Designing a minibinder against a DUF7803 protein helix

The site on this DUF7803 domain-containing protein from Pentapetalae posed a mixed chemical problem. One helix presented large aromatic side chains among arginines, a histidine and a lysine, with a glutamate in the preceding loop. A binder had to cover the rings while accommodating the charges beside them.

Target sequence: MPLDLAKERASQLESETTTLDRRLILASGIEGAEGFRQRWSLHGRLTDTKKRLEALKQGLENRKNKDNITASIKALTTRKWFFW

Starting 93-residue minibinder: SKVIDKFKKLLNKVKEAAKNDKNVKSVAKKALSEIKKILKGSGDDSKEVKEWLEAIDEFDDHVDKSDDDKSIIRNLIDGIKDIIKLFEKKDNN

Predicted complex (target, then binder):
């Protein structure tokens, strides 16, 4: 997955999490069996969205760490060449 | 009320099982069966109780499909509390 797309997807998932949290607040005001249905459905969706977001964030952090290691190796290699 | 007392006892059992990290799905399935038993045995055939029986059946199916143990227990506890509130309103009226 391209980096730009991964960042955009993470932003979409964060927005979805915010929307689901608002829906849970509204569902807390619904009494009876219907409120129960809405809350357990929303909790399931929220958990799934958070799992996807965390997996995507971990992938982004791993890419950043890999890029930093590569840059460090390149800087060390370039320094040796200029030693002369 | 006998019904309220039964649900309060069930609520305490579920809360204790959740603390012990027991098999959540087994705990939930047993609790859902007991909820249906108490509701059916209550003698209350109101629309509200019928709607709760339907919602509990739907949640029972959801528990079979879910892999989110924390959400199952949270929603179960909240559901039992809401049913207790329903019967408390009935007793006060």
């Amino acid at each position: 997955m391209p980096l730009d797309l991964a960042k955009e997807r993470a932003s979409q998932l964060e927005s979805e999490t915010t929307t689901l949290d608002r829906r849970l607040i509204l569902a807390s005001g619904i009494e009876g069996a219907e409120g129960f249905r809405q809350r357990w459905s929303l909790h399931g969706r929220l958990t799934d969205t958070k799992k996807r977001l965390e997996a995507l964030k971990q992938g982004l952090e791993n890419r950043k760490n890999k890029d930093n290691i590569t840059a460090s190796i390149k800087a060390l290699t370039t320094r040796k060449w200029f030693f002369w | 009320s006998k019904v309220i007392d039964k649900f309060k006892k069930l609520l305490n059992k579920v809360k204790e099982a959740a603390k012990n990290d027991k098999n959540v799905k087994s705990v939930a399935k047993k609790a859902l069966s007991e909820i249906k038993k108490i509701l059916k045995g209550s003698g209350d055939d109101s629309k509200e109780v019928k709607e709760w029986l339907e919602a509990i059946d739907e949640f029972d199916d959801h528990v079979d499909k879910s892999d989110d143990d924390k959400s199952i227990i949270r929603n179960l506890i909240d559901g039992i509390k809401d049913i207790i509130k329903l019967f408390e309103k009935k007793d006060n009226n």

The binder met the site with helices 3 and 4 and the loop between them. Below, residues numbered 31 to 51 belong to the target, and all others to the binder. Every structure was computed, and every effect on binding was inferred from those models rather than measured.

Step 1. Trp52→Phe in helix 3 was paired with Asn75→Leu in helix 4. The tryptophan had covered the target's Gly32, Ala33 and Phe36, and the asparagine had rested against Trp40. The variant was predicted to bind far worse than the starting design. No reliable complex emerged, so lost packing at 52 and crowding at 75 were both possible causes.

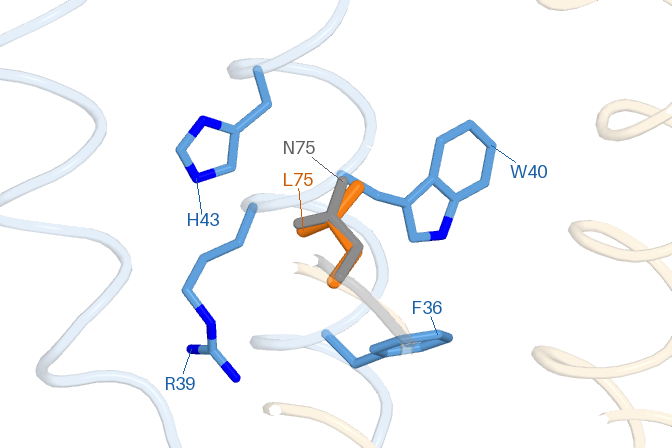
Asn75→Leu, overlaid on the earlier pose near Phe36, Arg39, Trp40 and His43, with the old side chain gray, the new one orange and target residues blue. The close-ups each come from a single predicted structure, whose polar contacts are dashed; a bond that most other predictions lack is treated as absent in the text.

Step 2. Lys2→Arg changed a helix 1 residue with no lasting target contact, and Ser71→Asn a helix 4 residue that grazed His43. The modelled interaction was essentially unchanged, and the starting design stayed. Asn71 packed against His43 and the binder's Glu58 and His62 gained contacts with Trp40, but Ile56 left Phe36, perhaps offsetting the gains.

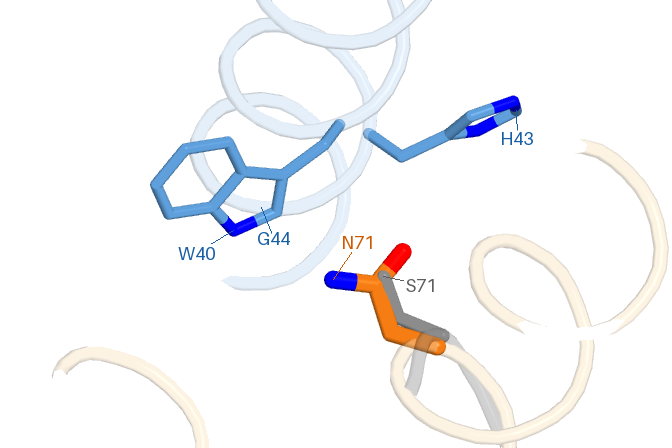
Ser71→Asn beside the target's Trp40, His43 and Gly44.

Step 3. Trp52→Val shrank the side chain over Gly32, Ala33 and Phe36, while Lys89→Phe replaced the helix 4 salt-bridge partner of Glu31. This design scored far below the running best and had no dependable docking position. Valine could hardly span the indole's patch, and phenylalanine could not pair with a carboxylate, so either might have been responsible.

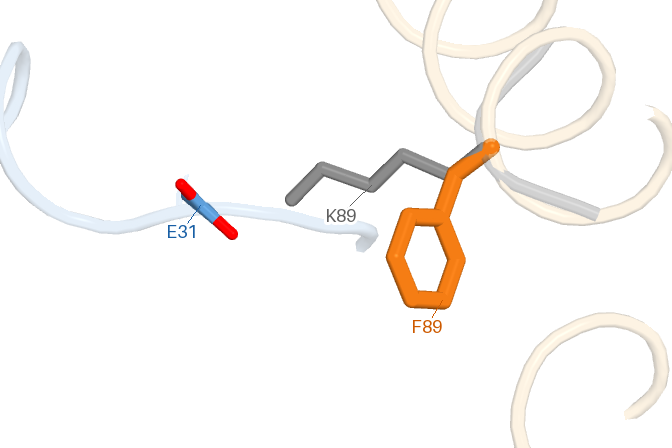
Lys89→Phe near the target's Glu31, overlaid on the earlier pose.

Step 4. His62→Phe altered a helix 3 ring lying on Trp40, and Arg74→Ile removed a helix 4 side chain that packed and hydrogen-bonded with His43. Predicted binding stayed about level, and the pair was not kept. Phe62 still lay on Trp40, Ile74 only brushed His43, and the binder's Asp78 gained a salt bridge to Arg39. Arginine's hydrogen bond therefore looked replaceable.

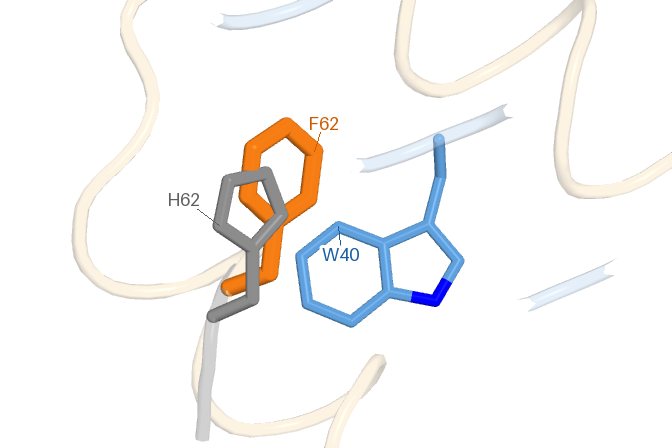
His62→Phe against the target's Trp40.

Step 5. Ser71→Asn, at the edge of His43, was combined with Asn75→Ser, which shortened a residue touching Trp40. The result was a better predicted binder and became the running best. Asn71 packed on His43 and hydrogen-bonded to the Trp40 backbone, while Ser75 made only light contact with Phe36 and Trp40. Since Asn71 had brought no gain in step 2, the smaller residue at 75 may have let its amide reach the backbone.

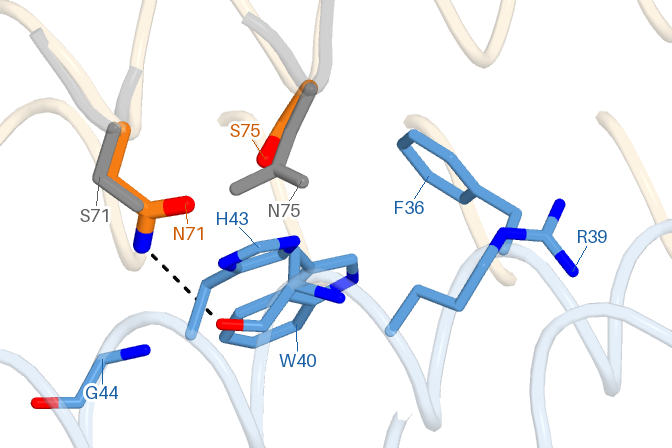
Asn75→Ser and Ser71→Asn with the target's Phe36, Arg39, Trp40, His43 and Gly44.

Step 6. Asp82→Asn neutralized a helix 4 residue that had formed a salt bridge with Arg39. The modelled interaction got stronger, and the mutation was carried forward. Asn82 scarcely reached Arg39, while Glu54 lost its salt bridge and Glu58 its packing with Arg37, so the contacts did not explain the gain. Possibly Asp78, a turn away, was acid enough for Arg39.

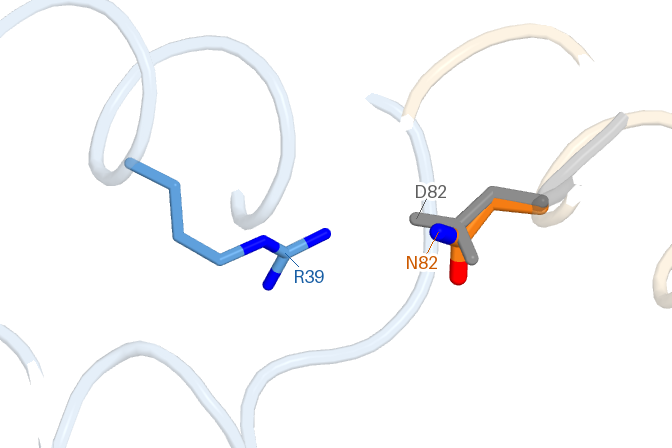
Asp82→Asn near the target's Arg39.

Step 7. Ile56→Met changed a helix 3 contact with Phe36, and Arg74→Ala truncated the side chain bonded to His43. Together they were predicted to bind worse than the running best. Met56 still touched Phe36, but Ala74 had no steady contact, and Asn71 also stopped packing on His43. Uncovering the histidine was a plausible cause, though the methionine could have contributed.

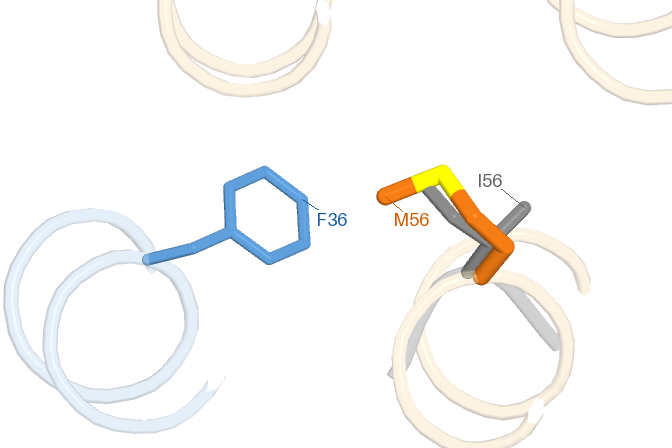
Ile56→Met beside the target's Phe36.

Step 8. Ala55→Met enlarged a helix 3 residue tucked against Phe36 and Arg37, and Asp78→Leu removed the helix 4 carboxylate paired with Arg39. The variant was a much poorer predicted binder, with no well-defined complex. Leucine could not compensate the arginine's charge, but the effect of the added bulk at 55 could not be separated from that.

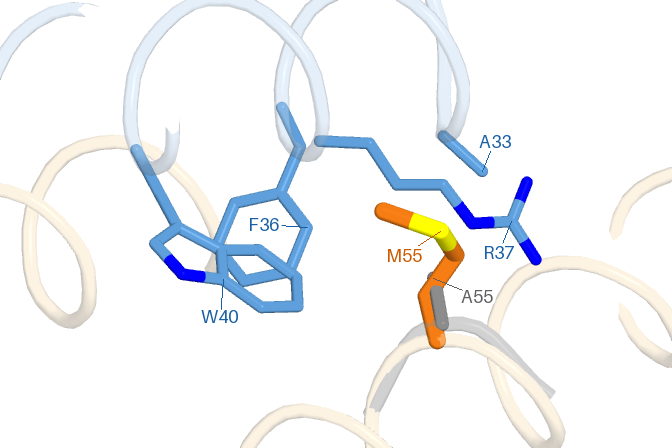
Ala55→Met, overlaid on the earlier pose, with the target's Ala33, Phe36, Arg37 and Trp40.

Step 9. Ala55→Phe and Ser75→Phe put rings where small residues had sat, the alanine against Phe36 and Arg37, the serine just touching Phe36 and Trp40. The design scored far below the running best. Its placement on the target was uncertain, perhaps because two rigid rings left too little room for the target's own aromatics.

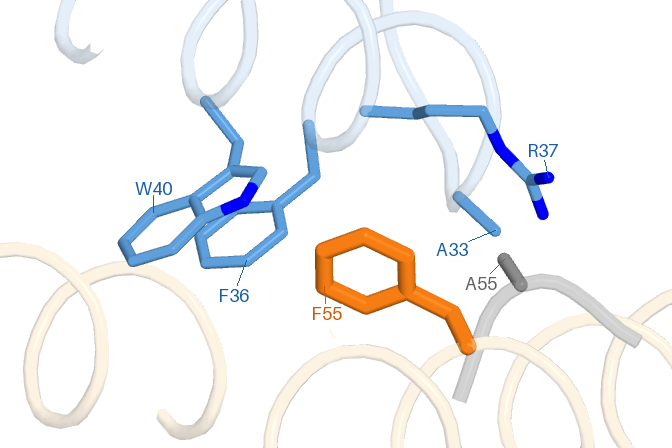
Ala55→Phe among the target's Ala33, Phe36, Arg37 and Trp40.

Step 10. Trp52→Leu replaced the indole over Gly32, Ala33 and Phe36, and Ser75→Met lengthened the residue bordering Phe36 and Trp40. The modelled interaction became much weaker, and no trustworthy pose remained. As in step 1, a smaller residue at 52 came with a larger hydrophobic one at 75, leaving the cause ambiguous.

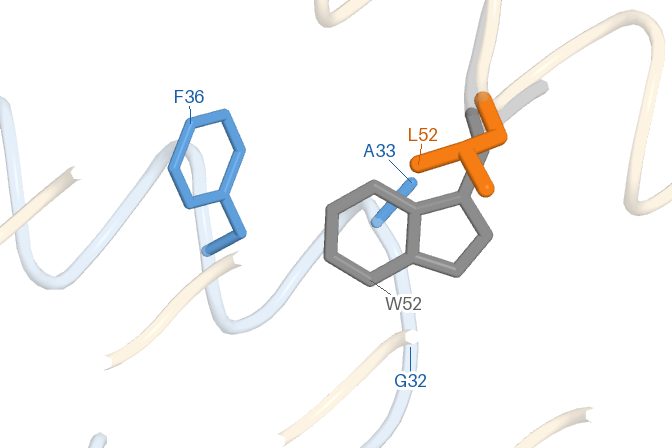
Ser75 aside, Trp52→Leu is overlaid on the earlier pose by the target's Gly32, Ala33 and Phe36.

Step 11. Asp78→Arg reversed the charge of the residue salt-bridged to Arg39. On its own, this was predicted to bind far worse. Arg78 sat close to the target's arginine, and Glu58's renewed packing on Arg37 did not make up for it. Attraction had most likely turned into repulsion, which also fitted the loss of the acid in step 8.

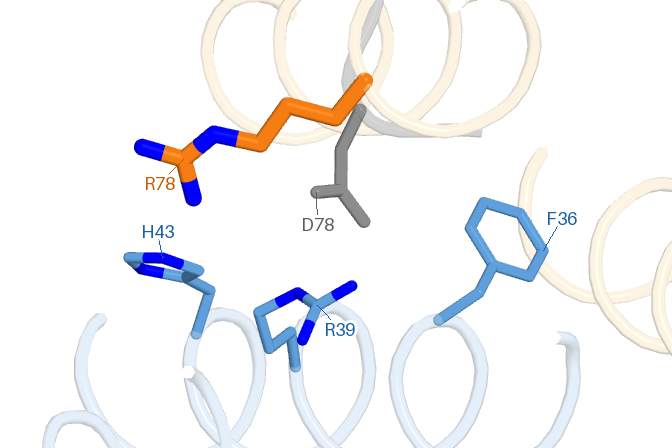
Asp78→Arg near the target's Phe36, Arg39 and His43.

Step 12. Ala55→Leu enlarged the contact with Phe36 and Arg37, and Gly79→Leu added a side chain where helix 4 had skimmed Phe36. The pair scored about level with the running best and was not adopted. Leu55 packed on Ala33, Phe36 and Trp40; Leu79, Ser75 and Asp78 packed on Phe36; and Asn82 hydrogen-bonded to the Gly32 backbone. Ile56, however, lost Phe36. Some bulk evidently fitted at 55 in this setting, but the extra contacts brought no predicted benefit.

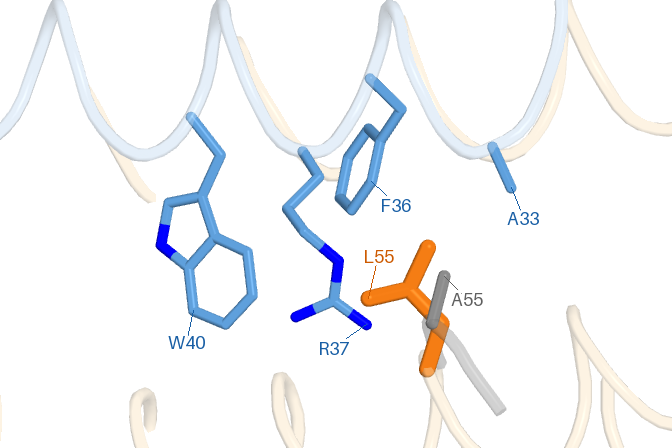
Ala55→Leu with the target's Ala33, Phe36, Arg37 and Trp40.

Step 13. Ile77→Leu exchanged isomers at a helix 4 position with no consistent target contact. Predicted binding hardly moved, and isoleucine stayed. The leucine did not engage the target either, which probably explained the indifference.

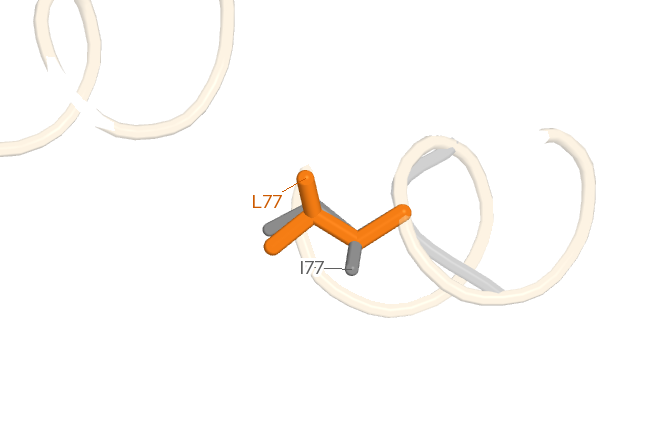
Ile77→Leu, with no target residue near enough to draw.

Step 14. Asp67→Ile removed the loop's salt bridge to Lys51, and Asn71→Arg replaced the amide that engaged the Trp40 backbone and His43. This was a far poorer predicted binder. Ile67 only grazed Lys51, and Asp68 stopped packing on Thr47. Arg71 hydrogen-bonded to Thr47 instead of the Trp40 backbone and came close to Lys50. Both mutations made the binder more positive opposite target lysines, a likely penalty on top of the lost backbone bond.

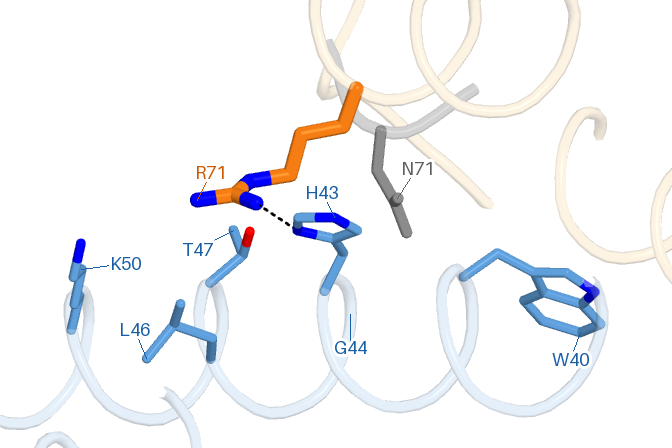
Asn71→Arg with the target's Trp40, His43, Gly44, Leu46, Thr47 and Lys50.

Step 15. Ile4→Thr made a helix 1 residue more polar, at a position with no regular target contact. The modelled interaction was much the same, and the running best stood. Thr4 likewise stayed clear of the target, so little effect was to be expected.

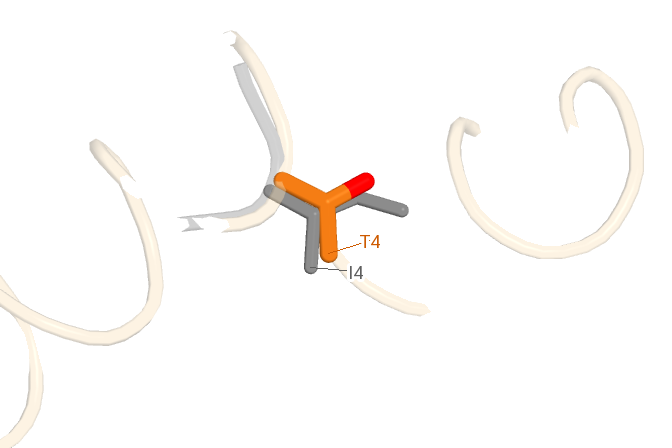
Ile4→Thr, with no target residue within drawing range.

Step 16. Trp52→Tyr changed the ring over Gly32, Ala33 and Phe36, and Arg74→Lys kept the charge of the residue bonded to His43. Conservative as both looked, the variant was predicted to bind far worse and could not be placed with confidence. Position 74 had accepted isoleucine and even alanine without losing the pose, so suspicion fell mainly on the loss of tryptophan's broad face.

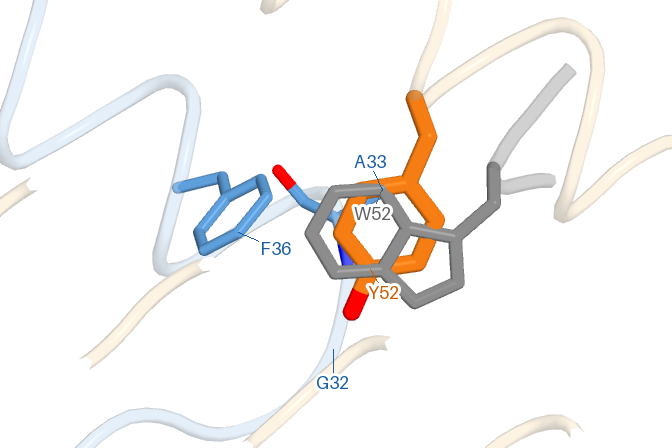
Trp52→Tyr over the target's Gly32, Ala33 and Phe36.

Step 17. His62→Phe and Arg74→Ile, at the contacts with Trp40 and His43 respectively, were tried again, now alongside Asn71, Ser75 and Asn82. The design scored above the running best and replaced it. Phe62 lay on Trp40, Ile74 now packed properly on His43, and Ser75 settled against Trp40, although Ile56 lost Phe36. The intervening mutations may have seated helix 4 so that this hydrophobic pair fitted better than in step 4. Neither member could be credited separately.

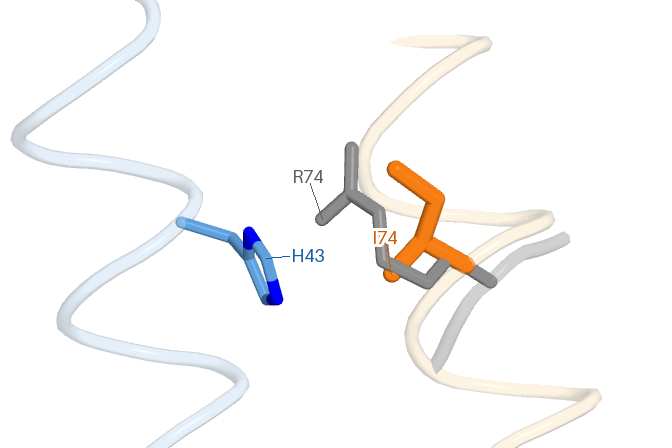
Arg74→Ile against the target's His43.

Step 18. Ala55→Arg placed a long cation at the contact with Phe36 and Arg37, and Ser75→Asn restored the original residue beside Trp40. The modelled interaction weakened sharply. Arg55 packed on Ala33, Phe36 and Arg37, and Asn75 kept Trp40 and hydrogen-bonded to His43. However, Glu58 lost its salt bridge to Arg37, and Asn71 its bond to the Trp40 backbone. The latter fitted the idea that Asn71 needed a small neighbour at 75, though a cation beside Arg37 was also suspect.

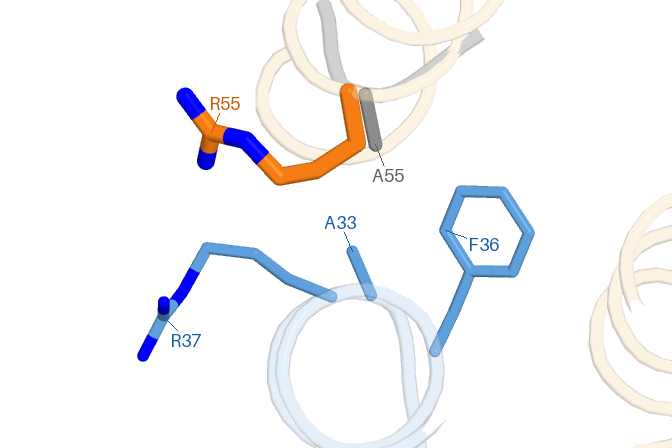
Ala55→Arg with the target's Ala33, Phe36 and Arg37.

Step 19. Asn71→Asp swapped amide for carboxylate at the residue touching His43 and bonded to the Trp40 backbone. The variant was predicted to bind worse and was dropped. Asp71 still packed on His43 but hydrogen-bonded to Thr47, while Asp68 lost its own bond to that threonine and Ile56 regained Phe36. A carboxylate cannot donate a hydrogen bond to a backbone carbonyl, which probably accounted for the loss.

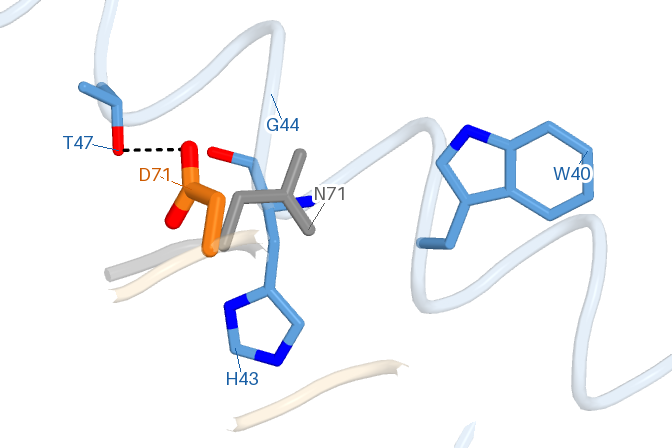
Asn71→Asp near the target's Trp40, His43, Gly44 and Thr47.

The best design overall came from step 17 and carried His62→Phe, Ser71→Asn, Arg74→Ile, Asn75→Ser and Asp82→Asn. It was predicted to bind far better than the start, with a confidently modelled interface.

Final sequence: SKVIDKFKKLLNKVKEAAKNDKNVKSVAKKALSEIKKILKGSGDDSKEVKEWLEAIDEFDDFVDKSDDDKNIIISLIDGIKNIIKLFEKKDNN

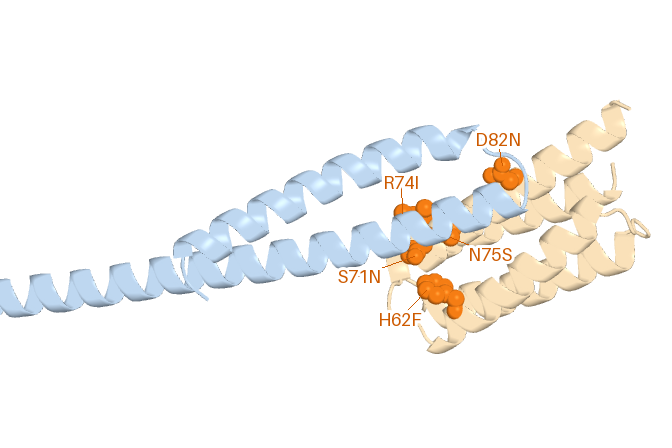
The whole final complex, with the target pale blue, the binder pale orange and side chains that differ from the start as orange spheres.

Against this target, the predictions favored a close hydrophobic cover for the exposed rings. Binder Trp52 lay over Gly32, Ala33 and Phe36, Phe59 spanned Phe36 and Trp40, Phe62 met Trp40, and Ile74 met His43. Serine at 75 and alanine at 55 suited the space between them, although leucine at 55 was tolerated alongside Leu79. Around this core, the models favored an amide at 71 for the Trp40 backbone and a neutral residue, asparagine, at 82. Asp78 paired with Arg39, Glu58 with Arg37 and Lys89 with Glu31, while Asp68 hydrogen-bonded to Thr47.

The clearest things to avoid, each tested alone, were arginine at 78 and aspartate at 71. The predictions also argued against replacing Trp52, enlarging Ser75, or adding positive charge opposite the target's arginines and lysines at 55 and 71, though that evidence came from paired mutations.